# Substitutions in a minibinder against a Sphingomonas DUF1826 protein

The target was a DUF1826 domain-containing protein from Sphingomonas.

Target sequence: MAIGDAIHILDHILQSPVALAVWRRAAPAGIAMLDLDSVDDLSFTLDPNDDAIAPLLDAGYPTDTARALRDDIAMLALAHRRLTGARTIAVRLDVIETDACHRFHADYVTLRMLSTYCGAATQWCRTATPDTIGQLGTGDVGVFKGRIAMAEPTILHRSPPVRATGEQRLLLVLDPA

Starting binder sequence: RRREIDPEKDRPLVEAILKVRDYSEVEKVYQEYVAPEMSFSKFMDQASFIAMDRGEDIIKRLR

Modelled complex:
């Protein structure tokens, strides 16, 4: 596992034993005030050099928030391409209101990049010590090895248990496409 | 506005999820029961968890 305050820390995921790399950062400014009831979930395939503003506006994001998200998603998609070599990136930006993904798991991808823009962020654990639960900060960027990169993952992740509180989360997921 | 699969209310969908044997069948279940209400990526996450809660690893079947 690698954790740091600069984006280049994510490159440690390329080392064989590293199953999680975390870039500690604040979420982009202006997203915390977003009314999550006013936006739709979105999913699209992105060439990181293309402008992704249209799908964000179509999903109902206000112009200034859509610009902030577009810029952040473009930067993160370029980082994902650098890590995986993927030509395009599958982008998902979802409002999560439930604990549906509450089990610790690893996804069927090479690398999954996650960032929570609003609300409680992704929890993780080591498979060797599953009762010791780590958690990303809101805005942090986590890169997890999936089951394609590591058939027996040593780090698993889940949505935090928020159903009882009614908390909403805005989750970015980037996968190789 | 946001759709989650409710295993108690979406019984036919849950049964279809548990029976998938390959990627083509997963895509057919998605198109028949879910699209366009939810992205395929979000569907795959939820379907995997629904199956896992019932002792099935549908992701393993797709490899």
């Amino acid at each position: 596992m690698a954790i740091g305050d600069a984006i280049h820390i994510l490159d440690h995921i390329l080392q064989s034993p590293v199953a999680l790399a975390v870039w500690r950062r604040a979420a982009p400014a202006g997203i915390a005030m977003l009314d999550l009831d006013s936006v739709d979930d979105l999913s699209f395939t992105l060439d990181p050099n293309d402008d992704a503003i249209a799908p964000l506006l179509d999903a109902g994001y206000p112009t200034d928030t859509a610009r902030a998200l577009r810029d952040d998603i473009a930067m993160l998609a370029l980082a994902h391409r650098r890590l995986t070599g993927a030509r395009t990136i599958a982008v998902r930006l979802d409002v999560i209101e439930t604990d549906a993904c509450h089990r610790f798991h690893a996804d069927y991808v090479t690398l999954r990049m996650l960032s929570t823009y609003c609300g409680a962020a992704t929890q993780w654990c080591r498979t060797a010590t599953p009762d010791t639960i780590g958690q990303l900060g809101t805005g942090d960027v986590g890169v997890f090895k999936g089951r394609i990169a590591m058939a027996e993952p040593t780090i698993l992740h889940r949505s935090p248990p928020v159903r009882a509180t009614g908390e909403q989360r805005l989750l970015l997921v980037l996968d190789p496409a | 506005r946001r759709r989650e699969i409710d295993p108690e209310k979406d019984r036919p969908l849950v049964e279809a999820i548990l029976k998938v044997r390959d990627y083509s069948e997963v895509e057919k279940v998605y198109q028949e029961y879910v699209a366009p209400e939810m992205s395929f990526s979000k569907f795959m996450d939820q379907a995997s968890f629904i199956a896992m809660d019932r002792g099935e690893d549908i992701i393993k079947r797709l490899r």

Every structure and binding outcome here was predicted by computation, and none was measured in an experiment.

1. The first trial made two substitutions in the starting binder's third helix, M52I and D53H. M52 had only grazed target R103, while D53 had formed a salt bridge with it. Carrying both, the design was predicted to bind more weakly. It could not be placed reliably on the target, so there were no new contacts to inspect. Losing the charge pair may have mattered, but the starting design stayed the running best without either substitution being singled out.

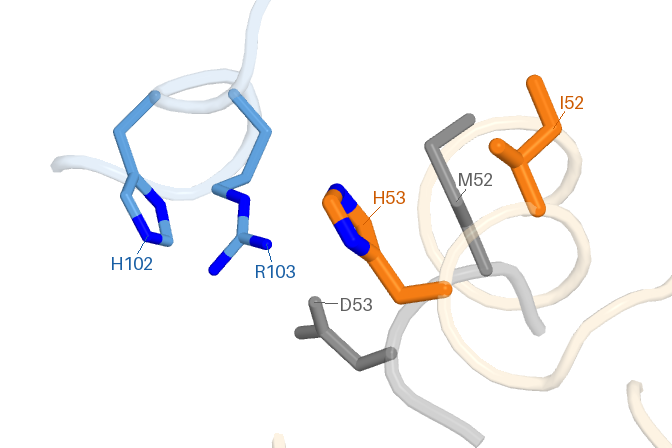
M52I and D53H near target H102 and R103, with old side chains gray, new ones orange and target residues blue. These views use one predicted model apiece and draw its polar contacts as dashes; some don't hold up in repeat predictions, and the text doesn't count them.

2. Next came F49N, in the same helix, where the phenylalanine had rested against target C101, R103 and H105. Under this substitution, the predicted interface became far stronger, and the variant became the running best. The asparagine sat against target A100, C101 and R103 and hydrogen-bonded to the backbone of H102 and R103. A small amide probably suited this loop because it could pair with exposed backbone groups, which a phenyl ring cannot do. Elsewhere, binder Y23 gained contact with target Y108.

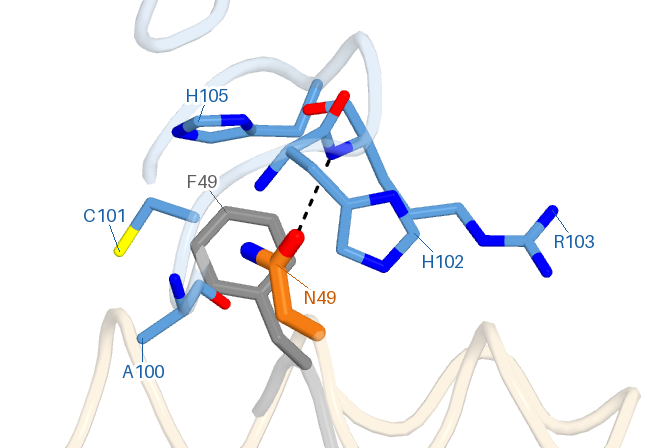
F49N with target A100, C101, H102, R103 and H105.

3. This trial combined N49M and D53E. Binder N49 had made those backbone bonds, and D53 had a hydrogen bond to target H102 alongside its salt bridge to R103. Against the target, the pair made for a far worse predicted binder. Methionine touched target C101, R103 and H105 without bonding to the backbone, while glutamate kept the H102 bond but lost the salt bridge. Either loss could have been responsible, and neither substitution was kept.

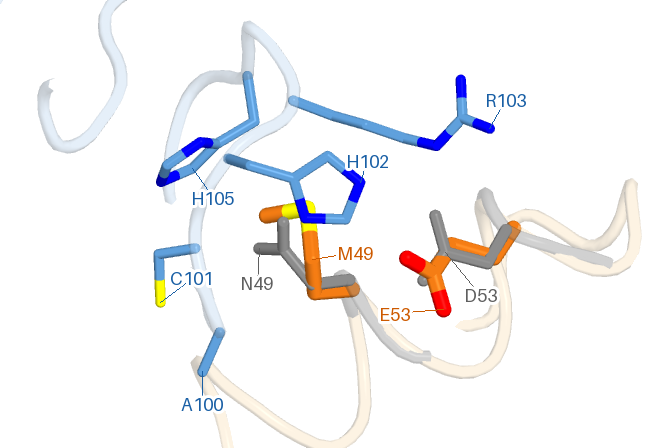
N49M and D53E with target A100, C101, H102, R103 and H105.

4. I58L changed a residue in the binder's fourth helix that had no lasting contact with the target. With it, the design was predicted to bind more weakly than the running best, and it was set aside. Leucine did not engage the target either, and binder E4 even gained a hydrogen bond to target T98, so the contacts did not explain the result.

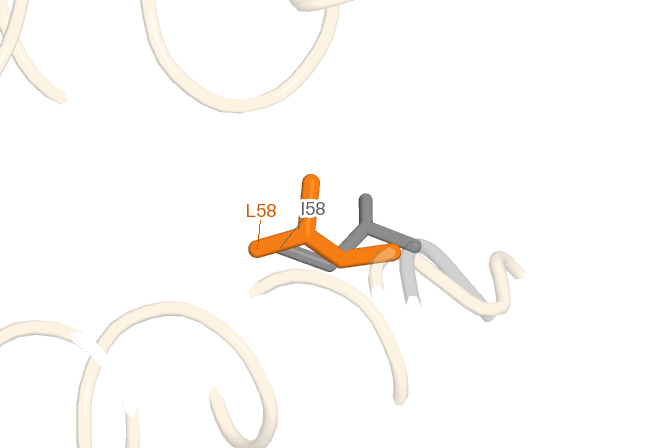
I58L, with no target residue near enough to draw.

5. E56Q and R63Q altered two binder loop positions. E56 had made no consistent contact, and R63, at the chain's end, had only brushed target Y108. Under these substitutions, the modelled interface became stronger, and both were carried forward. Q56 remained unengaged, but Q63 lay against target R147 and A151, hydrogen-bonding to R147 and to the backbone of A151. That suggested a neutral amide suited the neighbourhood of R147 better than another positive charge, although this trial did not separate the two changes.

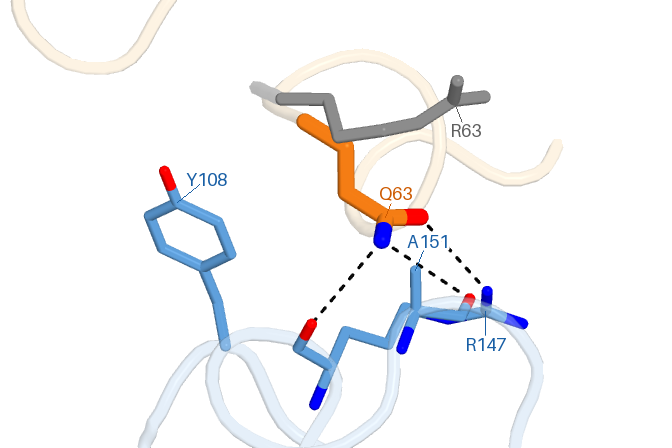
R63Q with target Y108, R147 and A151.

6. Back in the third helix came S41A and K42R. Binder S41 had hydrogen-bonded to target R92 and R112, and K42 had paired with target D41 while leaning on R92. Together they made for a much worse binder in the prediction and were dropped. Alanine merely touched target R92, whereas the new arginine formed salt bridges with target D41 and D94 and bonded to the backbone of V95. Those gains may have been outweighed by the lost serine bonds, or by binder Y23 and L62 losing interactions with target Y108.

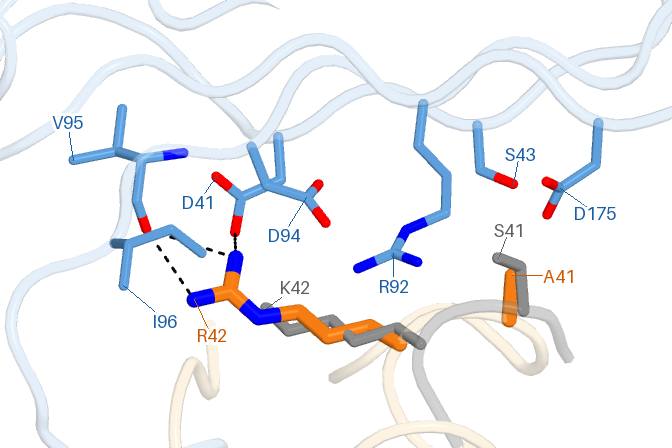
S41A and K42R amid target D41, S43, R92, D94, V95, I96 and D175.

7. D22S replaced a binder loop aspartate that had no regular partner on the target. Carrying it, the design was predicted to bind about as well as the running best, which stayed in place. Serine found no partner either. Binder M52 lost contact with target H105, and binder L62 lost its backbone bond to target Y108, apparently at little cost.

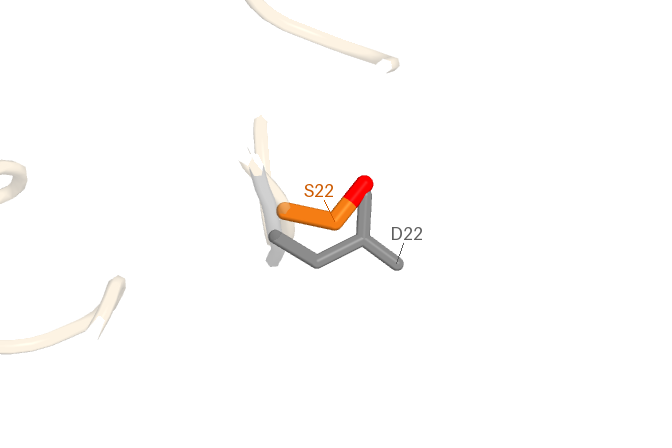
D22S, with no target residue within drawing distance.

8. S39P and M44L came together. Binder S39, in the loop before the third helix, had lightly touched target S43 and R92, and M44, within that helix, had skimmed target Y108. Under this pair, the computed interface grew stronger, and both joined the running best. Proline settled against target S43 and R92, while leucine still only skimmed Y108. Binder K42 gained a salt bridge to target D94, though binder S41 and Q63 gave up some hydrogen bonding. Proline's rigid ring may have steadied the start of the helix, but its contribution was not isolated.

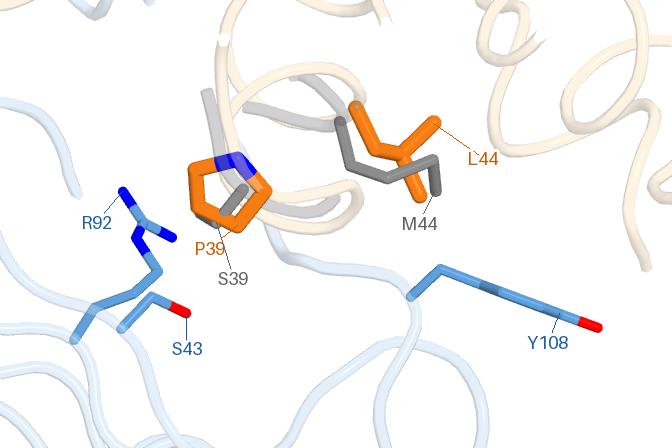
S39P and M44L with target S43, R92 and Y108.

9. The next trial paired E4G with D45E. Binder E4, in the opening loop, had touched target T98 and A100, hydrogen-bonding to T98. D45, in the third helix, had bridged target R92 and R112, close to the like-charged D107. The substitutions made for a far worse predicted binder, with no dependable bound arrangement, and were discarded. A longer acid may have fitted poorly among those charges, or glycine may have released the opening loop.

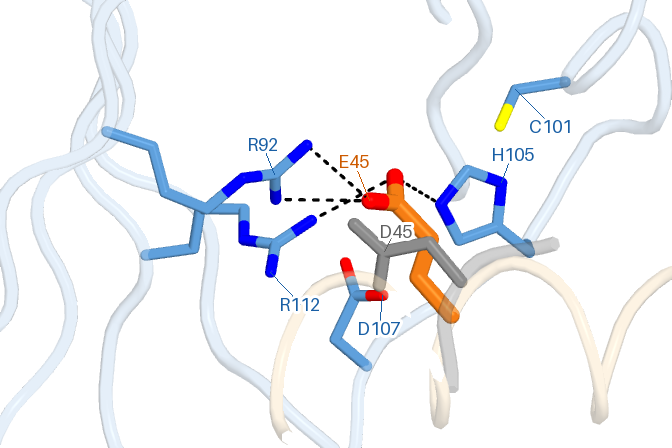
D45E with target R92, C101, H105, D107 and R112.

10. L62T changed a leucine in the binder's fourth helix that had pressed against target Y108 and bonded to it through its own backbone. Carrying threonine, the design was predicted to bind far more weakly, so leucine stayed. T62 held no stable contact, and binder K42 also lost its hold on target D94. The shorter, more polar side chain probably could not cover the tyrosine ring, and threonine also tends to sit less comfortably in helices.

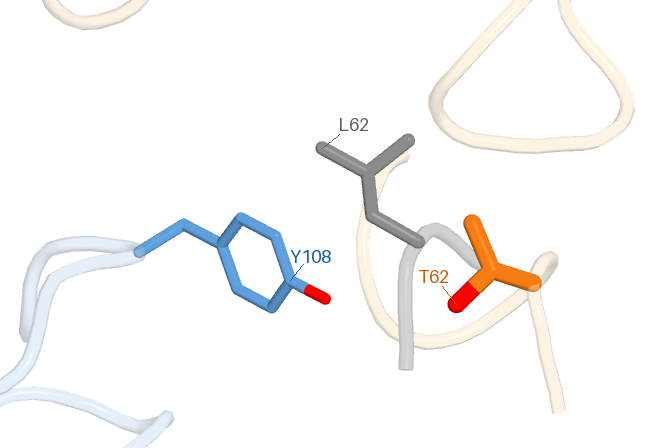
L62T beside target Y108.

11. D53L and L62A replaced the binder aspartate that engaged target H102 and R103 and the leucine that met target Y108. Under them, the predicted interface became much weaker, and neither was retained. No trustworthy placement emerged. Removing a charge pair and shrinking a hydrophobic side chain could both have contributed.

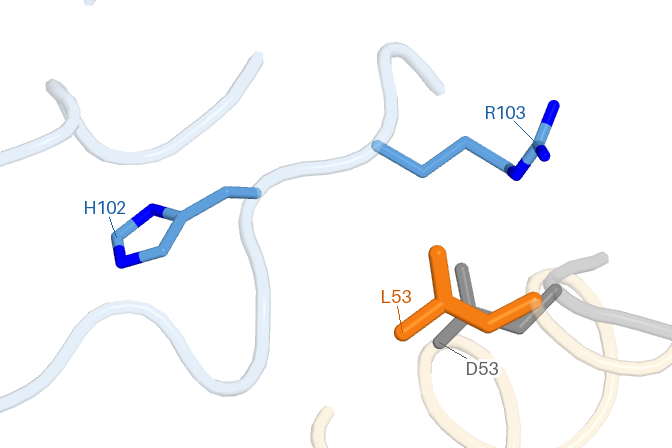
D53L near target H102 and R103.

12. I59M altered the binder's fourth helix, where isoleucine had nestled against target Y108 and R147. Against the target, it made for a worse modelled binder and was left behind. Methionine kept the R147 contact but lost Y108, suggesting that the compact, branched isoleucine was better shaped to reach both.

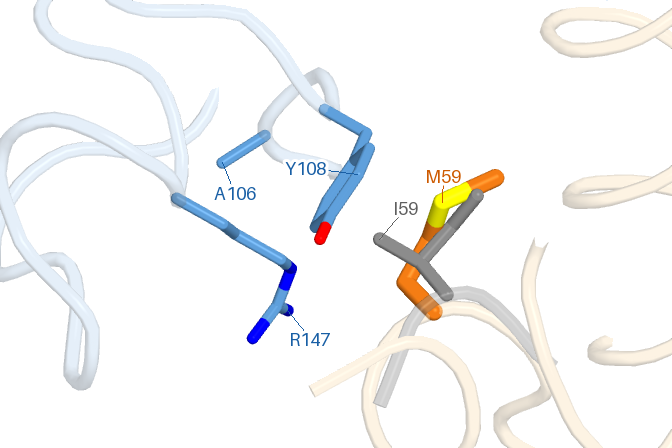
I59M with target A106, Y108 and R147.

13. Y23K was tried with N49H. Binder Y23, in the second helix, had leaned on target Y108, while N49 had bonded to the backbone of target H102 and R103. Carrying both, the design was expected to bind far more weakly, and the running best stood. Lysine made no lasting contact. Histidine bonded to target H105 and the R103 backbone, but lost the H102 backbone bond and the A100 contact. Its ring may have fitted the loop less well, though losing the tyrosine could also explain the decline.

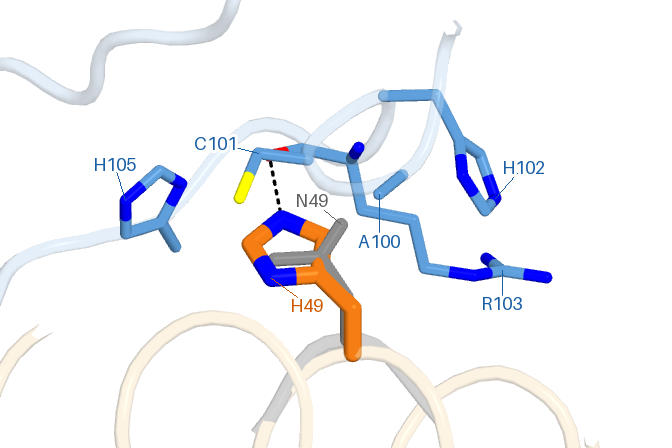
N49H with target A100, C101, H102, R103 and H105.

14. Q56E restored the original glutamate at a binder loop position where glutamine had no steady partner. Under it, the predicted interface became neither appreciably stronger nor weaker, and Q56 was retained. Glutamate likewise stayed unengaged. This indifference pointed to R63Q as the likely source of the gain in trial 5.

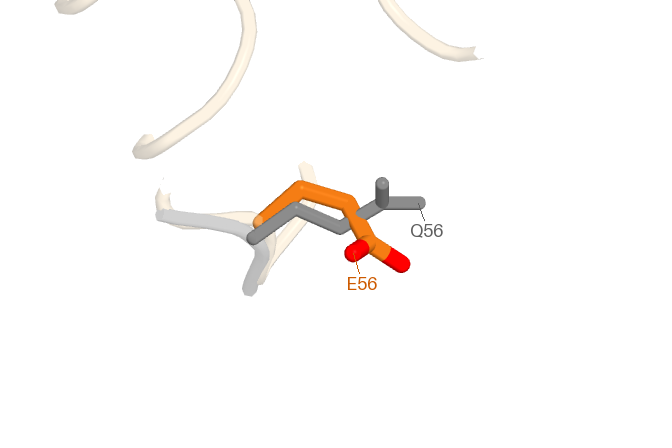
Q56E, with no target residue close enough to show.

15. D53S changed only the binder aspartate that hydrogen-bonded to target H102 and paired with target R103. It made for a far worse binder by prediction and was not adopted. Its position on the target was uncertain, but a short, neutral serine could not supply a salt bridge. That bridge probably mattered, which fitted the earlier results with histidine, leucine and even glutamate, whose charge alone had not preserved it.

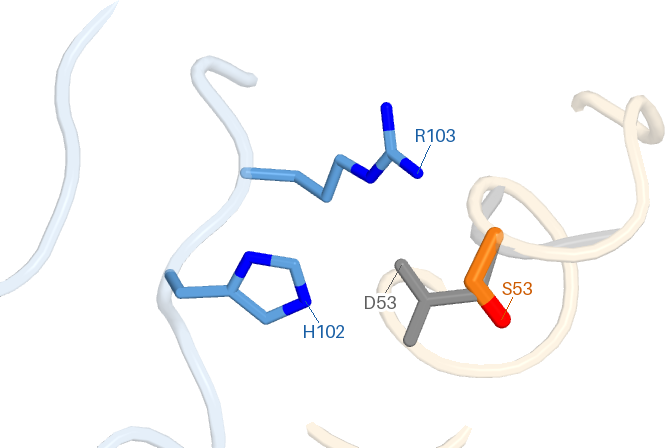
D53S laid onto the earlier design's pose, beside target H102 and R103.

16. Q46F replaced a glutamine in the binder's third helix that had rested on target A100. Carrying it, the design was predicted to bind much more weakly, so glutamine stayed. Phenylalanine touched both target A100 and C101, so the contacts did not account for the drop. Perhaps a rigid, bulky ring was hard to accommodate beside this loop.

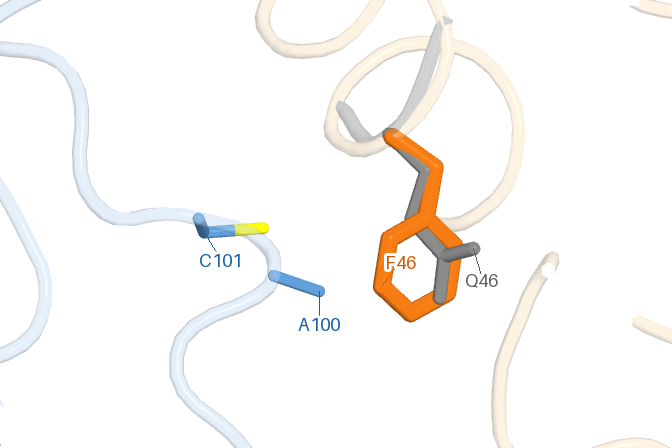
Q46F with target A100 and C101.

The best design overall came from trial 8 and carried S39P, M44L, F49N, E56Q and R63Q. It was predicted to bind far better than the start, with a confidently modelled interface.

Final binder sequence: RRREIDPEKDRPLVEAILKVRDYSEVEKVYQEYVAPEMPFSKFLDQASNIAMDRGQDIIKRLQ

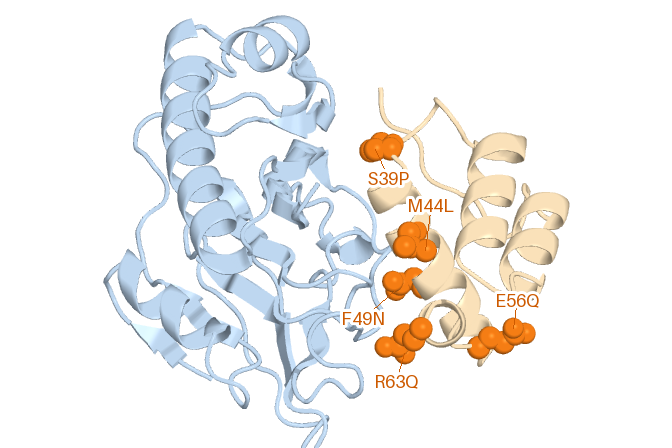
The whole final complex, with the target pale blue, the binder pale orange and side chains that differ from the start as orange spheres.

So what did this target want from a binder? Along the target loop from A100 to H105, the predictions favored short polar side chains: binder N49 to bond with the backbone, and binder D53 to pair with target R103. At the neighbouring charged patch, the favored design matched binder D45 to target R92 and R112, and binder K42 to target D41 and D94, with binder P39 and S41 also meeting R92. Those four positions were changed only in pairs, so their individual needs were less certain.

Around target Y108 and R147, the predictions favored hydrophobic side chains, namely binder I59 and L62 and possibly Y23, with a neutral amide probably preferred at binder position 63. Binder positions 22 and 56 tolerated the substitutions tried. The predictions argued against replacing the binder's D53, putting larger side chains at 49 or phenylalanine at 46, and shortening L62. Even conservative swaps at binder positions 58 and 59 weakened predicted binding.